Substitutions in a minibinder against DnaJ

The target is the molecular chaperone DnaJ from Opitutae, possibly a single domain of it.

Target sequence: MKKSEIFLPKVAAKPGNMLFRFSLGQALYDEGETTSAIPHLKECANSREDWMLPRILLGKAMLADGQDANAKPILEAALQLAVEQDHDDPAKELRSILADF

Starting binder: MDEEAEDIIEALISFLERHAEYESNFEFLYEELKENAEESGSEELREILERLERLRERFSGDGRKALKEFLRFLRRMQ

Co-folded model of the target and the binder:
């Protein structure tokens, strides 16, 4: 059973639960359903200003979906959080992605 | 164990299997777990919340270790 099939009904039952929503958004992204992942990851990012992970996945999903212009400011915000939160590996990856803009 | 606690535990395991390295996740997980325990009244979720608090104290200064030990604890509950 795909992870998105596990988490979709949990999100439906508790739409405000950001742990379930992040789990669904990440599962959809990992499964290649990037268009479907975007609204869930966006809601996660909007729920907490300091949450790096959904911003990384959202930006990557937008790139895969062809939304490069929308992805750029989100990836820039993720990089700022990665640096502020001392997450060296994500910061390196984000700089590499952003260098191609 | 009630179904709501099982759902939360499954989501926590899925999250931590990938992201336990980021100590900044601790506050997010603590707040989410606290909200779920309060809303449900679940004894299992309160026990899990208390375990997370004890791991924070035990591994103060190493939040990554605390989160990895929390993942091991959650897996044993399944």
């Amino acid at each position: 059973m795909k992870k998105s099939e596990i988490f979709l009904p949990k999100v439906a039952a508790k739409p405000g639960n950001m742990l379930f929503r992040f789990s669904l958004g990440q599962a959809l992204y990992d499964e290649g359903e990037t268009t479907s992942a975007i609204p869930h990851l966006k809601e996660c990012a909007n729920s907490r200003e300091d949450w790096m992970l959904p911003r990384i996945l959202l930006g990557k999903a937008m790139l895969a979906d062809g939304q490069d212009a929308n992805a750029k400011p989100i990836l820039e915000a993720a990089l700022q959080l990665a640096v502020e939160q001392d997450h060296d590996d994500p910061a390196k990856e984000l700089r590499s992605i952003l260098a191609d803009f | 164990m009630d179904e709501e606690a099982e759902d939360i535990i499954e989501a926590l395991i899925s999250f931590l299997e990938r992201h336990a390295e980021y100590e900044s996740n601790f506050e997010f997980l603590y707040e989410e777990l606290k909200e779920n325990a309060e809303e449900s009244g679940s004894e299992e979720l309160r026990e899990i919340l208390e375990r997370l608090e004890r791991l924070r104290e035990r591994f103060s200064g190493d939040g990554r270790k605390a989160l990895k030990e929390f993942l091991r604890f959650l897996r044993r509950m399944q």

All structures here are computed rather than measured, as is every verdict on whether a substitution strengthens, weakens or maintains binding.

Mutant 1. Binder arginine 18 to lysine, together with glutamate 31 to aspartate, increases predicted affinity over the starting design. Lys18, in the first helix, still lies against target Gln26 and forms a salt bridge with target Asp30. Asp31, in the second helix, preserves the salt bridge to target Arg48. Both side chains are shorter with the same charge and partners, so the contacts do not explain the gain. The pair is carried forward as the incumbent.

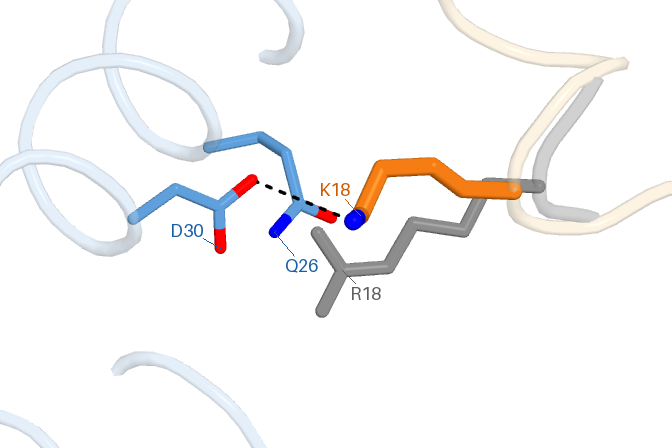
Arginine 18 to lysine near target Gln26 and Asp30, with the old side chain in gray, the new one in orange and target residues in blue. These views use one predicted model apiece and draw its polar contacts as dashes; the description keeps to bonds found in a majority of the models.

Mutant 2. With phenylalanine 28 to leucine in the binder's second helix, the modelled interface deteriorates sharply. The ring reaches target Met18, Leu19, Arg48 and Trp51, whereas leucine retains only Arg48 and Trp51. Leucine is hydrophobic too, but it seems too small to span this surface. The incumbent keeps Phe28.

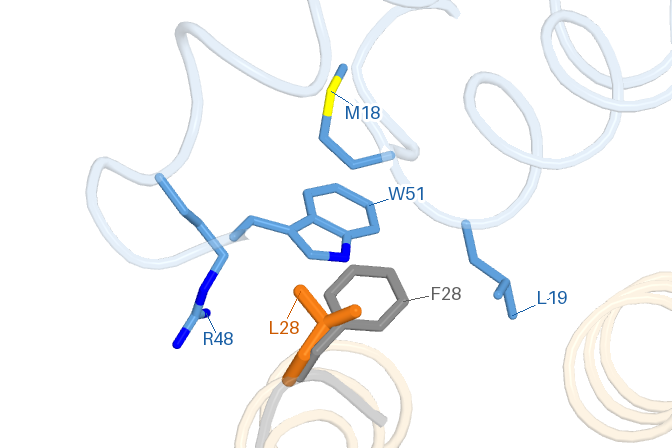
Phenylalanine 28 to leucine, with target Met18, Leu19, Arg48 and Trp51.

Mutant 3. Combining binder phenylalanine 28 to valine with glutamate 32 to aspartate gives a design that scores far below the incumbent. Valine, like leucine, loses target Met18 and Leu19. Asp32 trades contact with target Met18 for a hydrogen bond to target Asn17, and binder Glu39 gains a salt bridge with target Lys14. These polar gains apparently cannot replace the nonpolar contact, though the cost of each substitution is unresolved. Neither is kept.

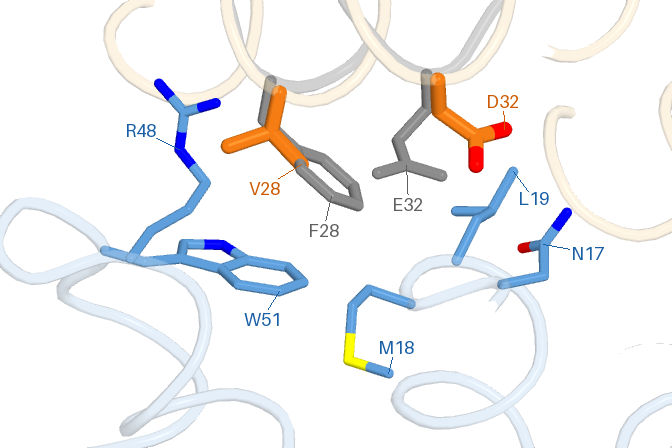
Phenylalanine 28 to valine and glutamate 32 to aspartate, with target Asn17, Met18, Leu19, Arg48 and Trp51.

Mutant 4. Binder lysine 18 to alanine greatly decreases predicted affinity. Alanine touches target Phe22 and Gln26 but has no charge to offer target Asp30. Along the same helix, binder Glu10 loses its salt bridge to target Lys10, Ala11 loses target Phe7, and Phe15 exchanges target Leu53 for Trp51. The penalty probably reflects both the missing charge and this wider rearrangement. Lys18 stays.

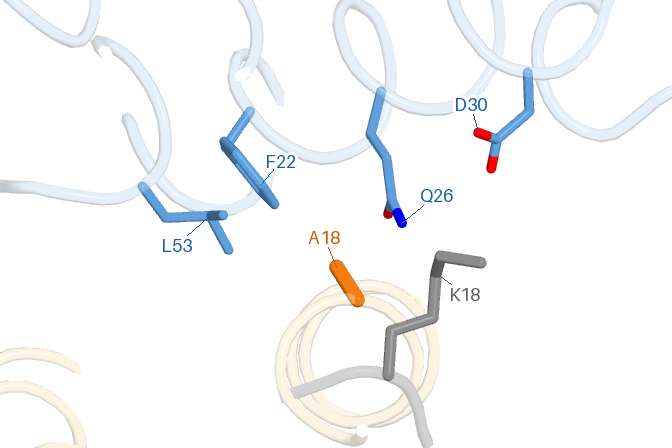
Lysine 18 to alanine, with target Phe22, Gln26, Asp30 and Leu53.

Mutant 5. A binder carrying glutamate 10 to aspartate and glutamate 17 to aspartate underperforms the incumbent in silico. Glu10 forms a salt bridge with target Lys10 and Glu17 grazes target Lys3, but neither aspartate holds a lasting contact. Binder Ser14 also slips off target Phe7. The charges are unchanged, which suggests that reach matters along this side of the first helix. Both glutamates remain.

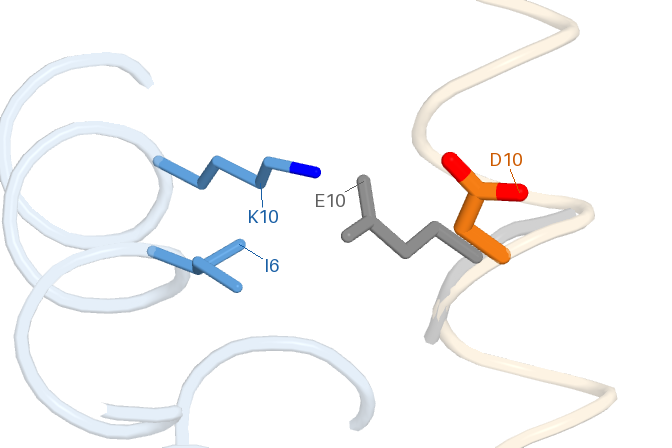
Glutamate 10 to aspartate, with target Ile6 and Lys10.

Mutant 6. Binder lysine 18 to threonine scores below the incumbent. The short, neutral side chain forfeits the salt bridge with target Asp30 and only brushes target Gln26. The penalty is milder than with alanine, perhaps because the neighbouring contacts survive. Both results point to a long, positive residue here, and lysine is retained.

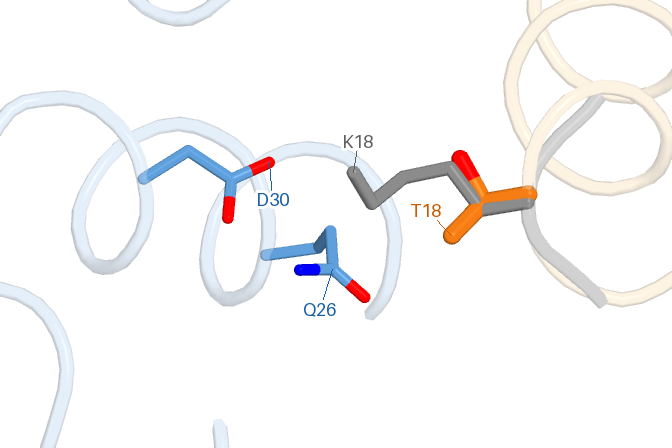
Lysine 18 to threonine, with target Gln26 and Asp30.

Mutant 7. With glutamate 32 to leucine in the binder's second helix, the modelled interface improves. Glutamate touches only target Met18, while leucine nestles against Met18, Leu19 and Trp51, a nonpolar patch that plausibly suits it better than a charged group. Nearby, binder Phe28 gains target Phe22 and Leu53, although binder Phe15 loses target Leu19 and binder Tyr22 loses target Leu53 and His87. This mutant becomes the incumbent.

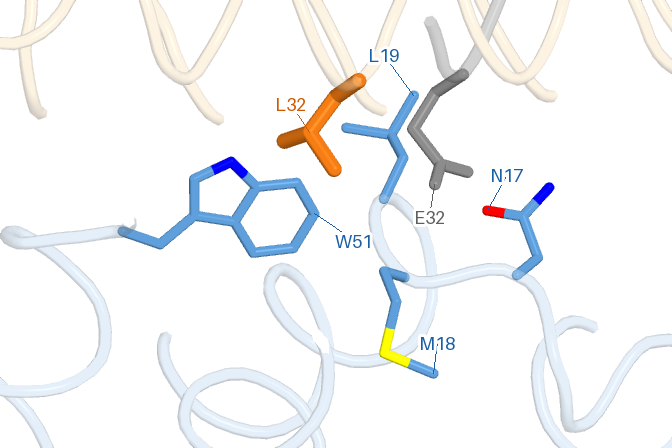
Glutamate 32 to leucine, with target Asn17, Met18, Leu19 and Trp51.

Mutant 8. Binder alanine 11 to valine, paired with phenylalanine 15 to leucine, brings a large decrease in predicted affinity. Ala11 fits against target Phe7, Leu19 and Phe20, and the bulkier valine loses Phe20. One turn along the first helix, Leu15 holds target Phe22 but no longer reaches target Leu53. Binder Phe28 loses both of those partners. Crowding at one position, a gap at the other, or both could be responsible. The pair is discarded.

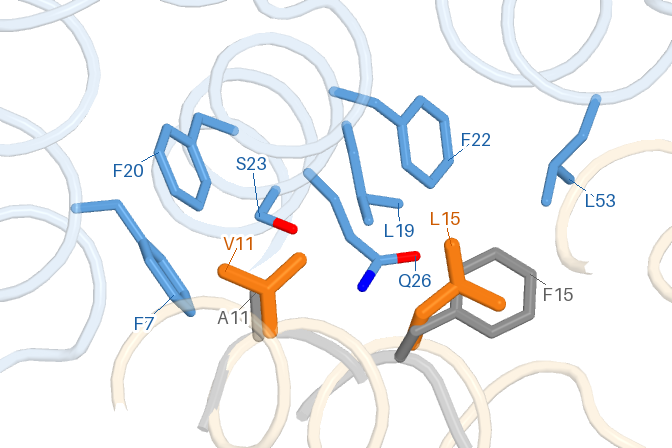
Alanine 11 to valine and phenylalanine 15 to leucine, with target Phe7, Leu19, Phe20, Phe22 and Leu53.

Mutant 9. Changing binder alanine 11 to glycine and histidine 19 to aspartate makes the modelled interface deteriorate badly. Without a methyl group, position 11 only skims target Phe7, Leu19 and Ser23. Asp19 loses the histidine's hydrogen bond to target Gln26 and most of its contact with target Leu53. The binder shifts on the target, and its Phe28 leaves target Phe22 and Leu53. Glycine's tendency to loosen helices may contribute, as may a charge beside a hydrophobic surface. The incumbent stands.

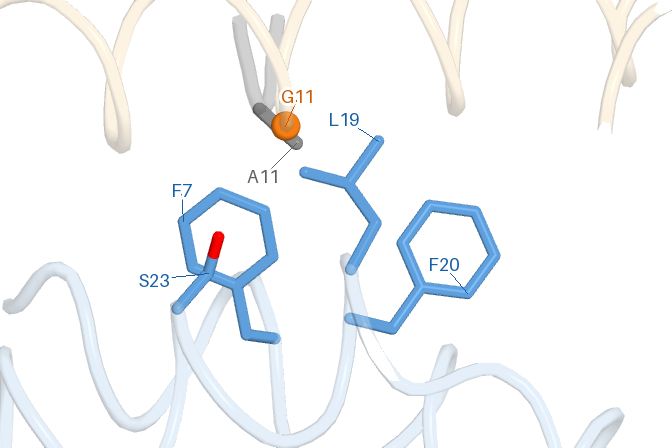
Alanine 11 to glycine, with target Phe7, Leu19, Phe20 and Ser23.

Mutant 10. Binder leucine 32 to methionine plus asparagine 36 to leucine underperforms in silico by a wide margin. Methionine keeps target Leu19 but gives up Met18 and Trp51. Leu36 cannot make the asparagine's hydrogen bond to target Asn17, and binder Phe28 loses target Phe22. Hydrophobicity alone is apparently insufficient along this stretch of the second helix, though either substitution could carry the penalty. Both are dropped.

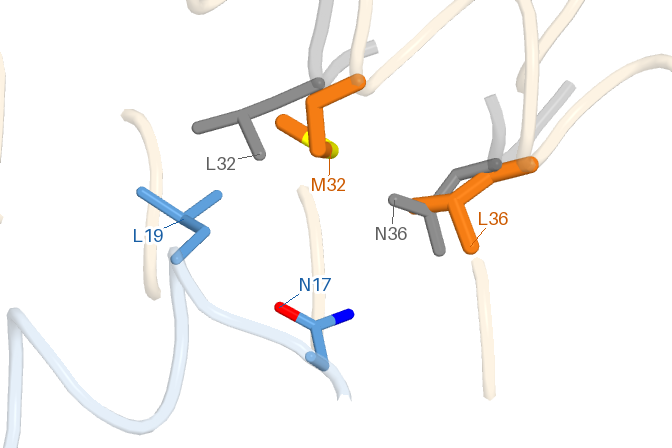
Leucine 32 to methionine and asparagine 36 to leucine, with target Asn17 and Leu19 and the old binder superimposed on the new pose.

Mutant 11. Predicted affinity decreases steeply with binder phenylalanine 28 to tyrosine. In the incumbent, the ring sits among target Phe22, Trp51, Leu53 and Pro54. Tyrosine keeps only Trp51 of these, lying instead against target Arg48 and Asp50 and hydrogen bonding to the Asp50 backbone and to target Gln85. Binder Asp31 loses target Trp51, and binder Leu32 loses target Met18. The hydroxyl probably fits poorly in the nonpolar pocket, and the new hydrogen bonds do not compensate. Phe28 stays.

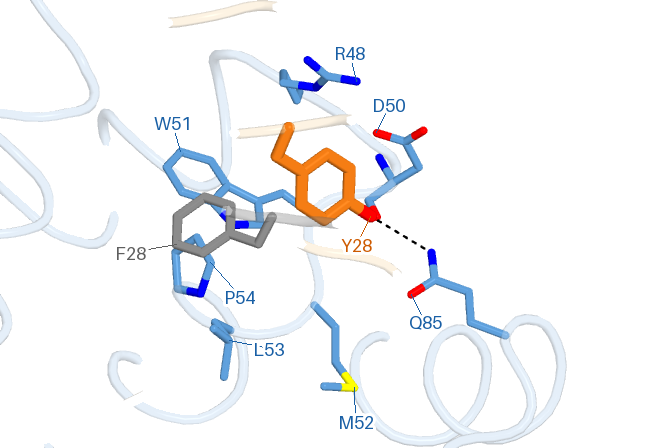
Phenylalanine 28 to tyrosine, with target Arg48, Asp50, Trp51, Leu53, Pro54 and Gln85.

Mutant 12. Binder glutamate 4 to proline, made alongside phenylalanine 28 to tyrosine, scores well below the incumbent. Proline removes the salt bridge between the start of the first helix and target Lys14. Tyr28 again leaves the pocket, touching only target Arg48 and Trp51. Because tyrosine is so costly alone, this mutant says little about the proline. Neither substitution goes forward.

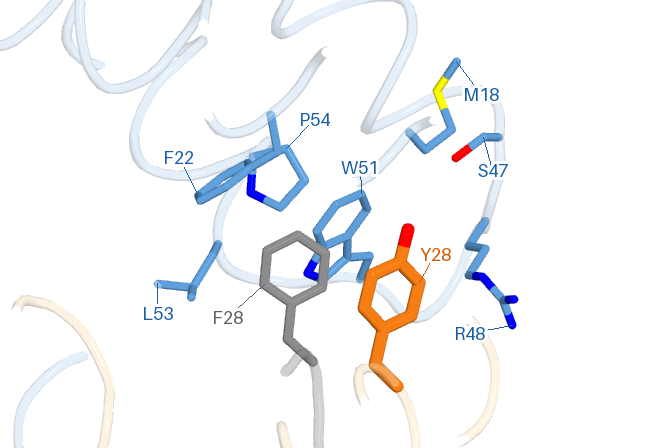
Phenylalanine 28 to tyrosine, with target Phe22, Arg48, Trp51, Leu53 and Pro54.

Mutant 13. Three binder substitutions, alanine 11 to leucine, serine 24 to asparagine and phenylalanine 28 to tyrosine, together decrease predicted affinity severely. The binder cannot be placed reliably, so its new contacts are unknown. In the incumbent, Ala11 faces target Phe7, Leu19 and Phe20, Ser24 adjoins target His87 and Pro90, and Phe28 fills its pocket. Enlarging all three may overcrowd the interface, but that is conjecture. The incumbent is unchanged.

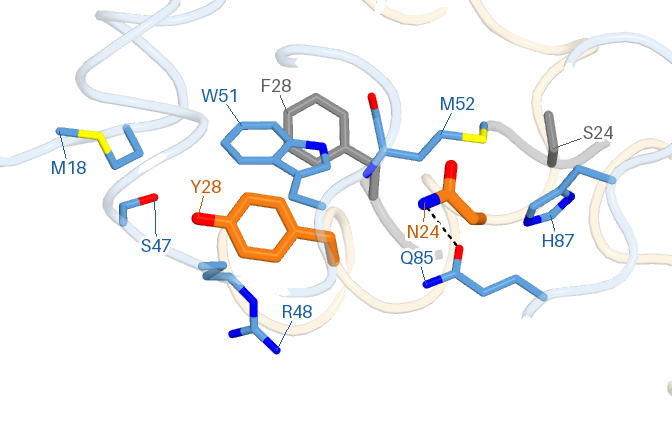
Phenylalanine 28 to tyrosine and serine 24 to asparagine, with target Arg48, Trp51, Met52, Gln85 and His87.

Mutant 14. The modelled interface deteriorates with leucine 12 to alanine in the binder's first helix. Leucine rests on target Leu19, which alanine can hardly reach. The other contacts hold, so the likely cost is reduced burial of that hydrophobic target side chain. Leu12 is kept.

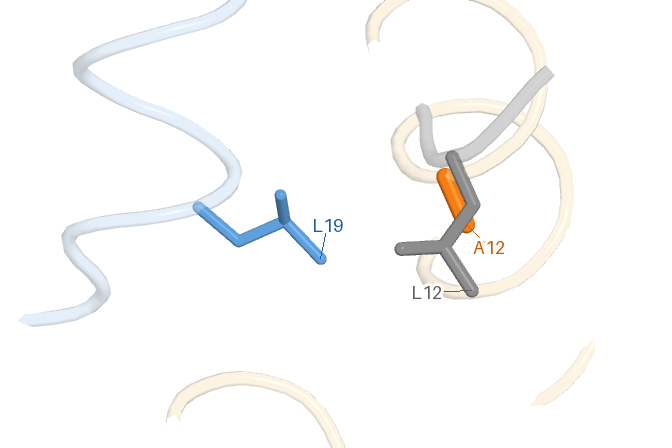
Leucine 12 to alanine, with target Leu19.

Mutant 15. Binder serine 24 to asparagine underperforms heavily in silico. At the start of the second helix, serine tucks against target His87 and Pro90, whereas asparagine makes only glancing contact with target Gln85 and His87. A turn away, binder Phe28 loses target Phe22, Leu53 and Pro54 and meets target Arg48. The larger residue seems to keep the helix from seating its aromatic anchor. Serine remains.

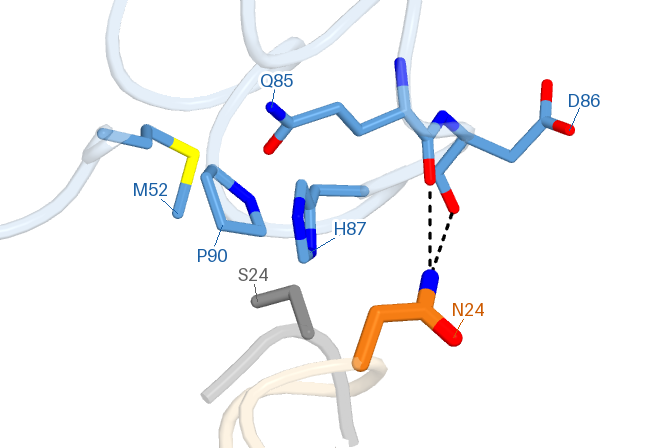
Serine 24 to asparagine, with target Gln85, His87 and Pro90.

Mutant 16. A binder with tyrosine 22 to asparagine, asparagine 25 to alanine and leucine 33 to alanine outperforms the incumbent in silico. In the loop between the first two helices, Tyr22 lies against target Asp89, while Asn22 merely grazes target Leu53. Position 25 brushes that same leucine before and after, and position 33 has no persistent target partner in either form. The contacts offer no clear explanation. Alanine's preference for helices might help at position 25, but no substitution is tested alone. All three enter the new incumbent.

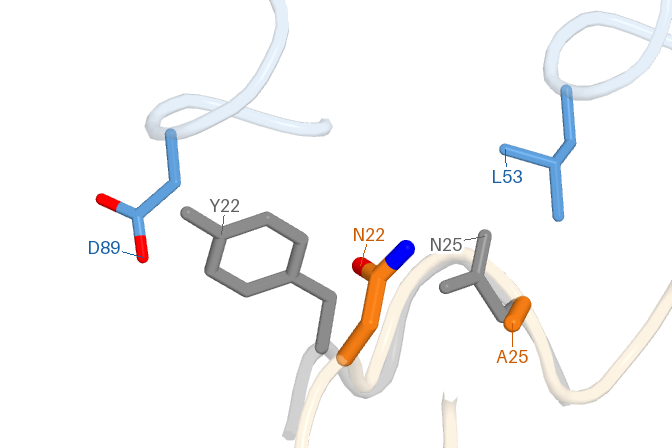
Tyrosine 22 to asparagine and asparagine 25 to alanine, with target Leu53 and Asp89.

Mutant 17. Binder aspartate 31 to alanine with glutamate 35 to glutamine leaves predicted affinity essentially unchanged. Both acids form salt bridges with target Arg48 and touch target Trp51, to which Asp31 also hydrogen bonds. Ala31 keeps only nonpolar contact with the tryptophan, and Gln35 just reaches target Met18. These salt bridges therefore seem to add little overall, perhaps because water competes for the charges. The incumbent holds its place.

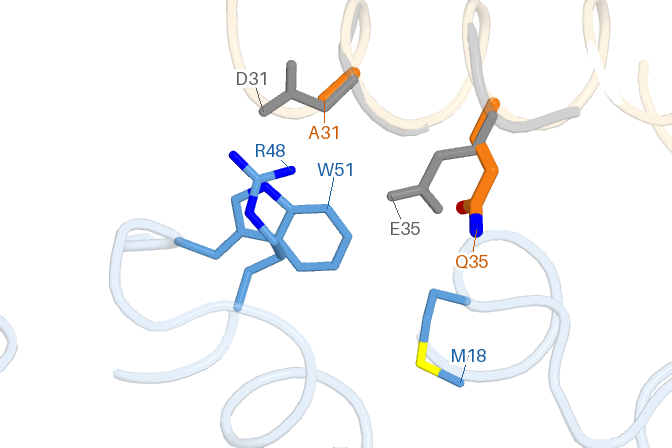
Aspartate 31 to alanine and glutamate 35 to glutamine, with target Met18, Arg48 and Trp51.

Mutant 18. Binder lysine 18 to phenylalanine, combined with phenylalanine 28 to tyrosine, scores far below the incumbent. Phe18 lies against target Gln26 and Asp30 but cannot form a salt bridge, and Tyr28 retains only target Trp51. Hydrogen bonds from binder Ser14, Glu23 and Asp31 to target Lys3, His87 and Trp51, respectively, also disappear. Tyrosine alone could account for a large drop, leaving the share due to Phe18 uncertain. Neither is adopted.

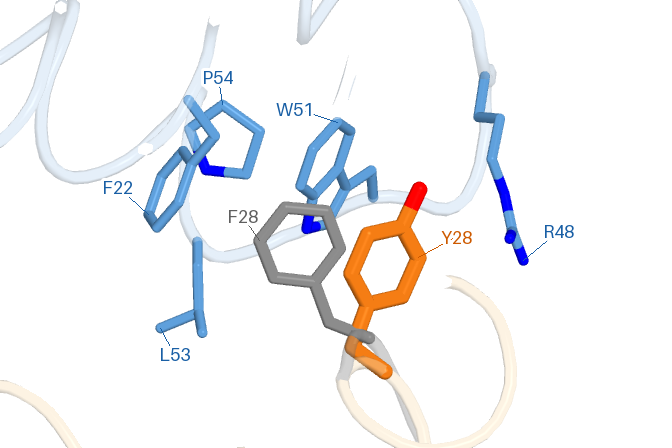
Phenylalanine 28 to tyrosine, with target Phe22, Arg48, Trp51, Leu53 and Pro54.

Mutant 19. With asparagine 36 to phenylalanine in the binder's second helix, predicted affinity decreases. The hydrogen bond to target Asn17 gives way to ring contact with target Leu19, which binder Ile8 now touches as well. Leucine at position 36 also lost this bond, so a polar partner for target Asn17 appears more useful than extra hydrophobic surface. Asn36 stays.

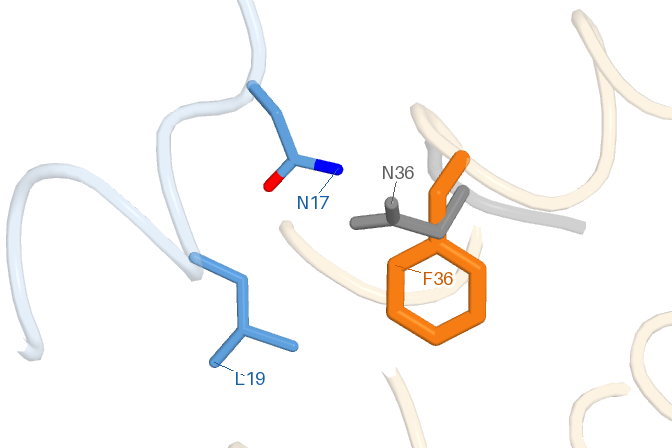
Asparagine 36 to phenylalanine, with target Asn17 and Leu19.

The best design overall is mutant 16, which scores far above the starting binder and has a confidently predicted interface. It carries arginine 18 to lysine, tyrosine 22 to asparagine, asparagine 25 to alanine, glutamate 31 to aspartate, glutamate 32 to leucine and leucine 33 to alanine.

Final binder: MDEEAEDIIEALISFLEKHAENESAFEFLYDLAKENAEESGSEELREILERLERLRERFSGDGRKALKEFLRFLRRMQ

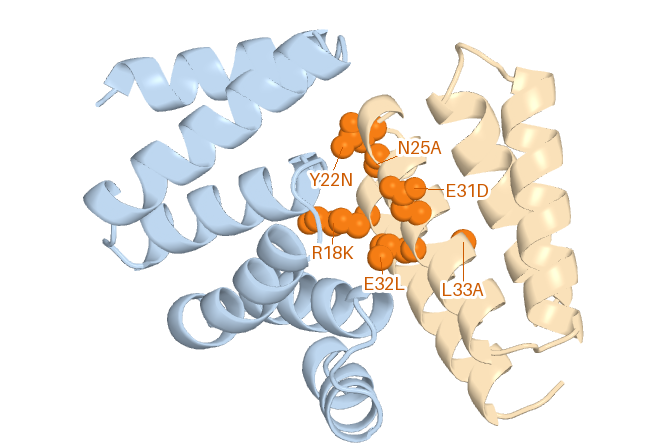
The final complex, with the target in pale blue, the binder in pale orange and side chains that differ from the start as orange spheres.

The predictions favor a closely fitted hydrophobic centre on this target. Binder Phe28 occupies the pocket formed by target Phe22, Trp51, Leu53 and Pro54, and neither smaller aliphatic residues nor tyrosine replace it well. Leucine suits binder position 32, covering target Met18, Leu19 and Trp51, while binder Leu12 adds contact with target Leu19. Binder Ser24 appears to need its small size beside target His87. Binder Ala11 and Phe15 are also worth preserving, although they were altered only in combinations.

Around this centre, the predictions favor selected polar partners: a long, positive side chain at binder position 18 for target Asp30, and asparagine at position 36 for target Asn17. Evidence from paired substitutions also supports binder Glu10 and Glu17 facing target Lys10 and Lys3, and binder His19 facing target Gln26. The acids facing target Arg48 look dispensable, as does the binder's loop tyrosine. Above all, the models argue against changes that unseat binder Phe28, even when they bring new hydrogen bonds.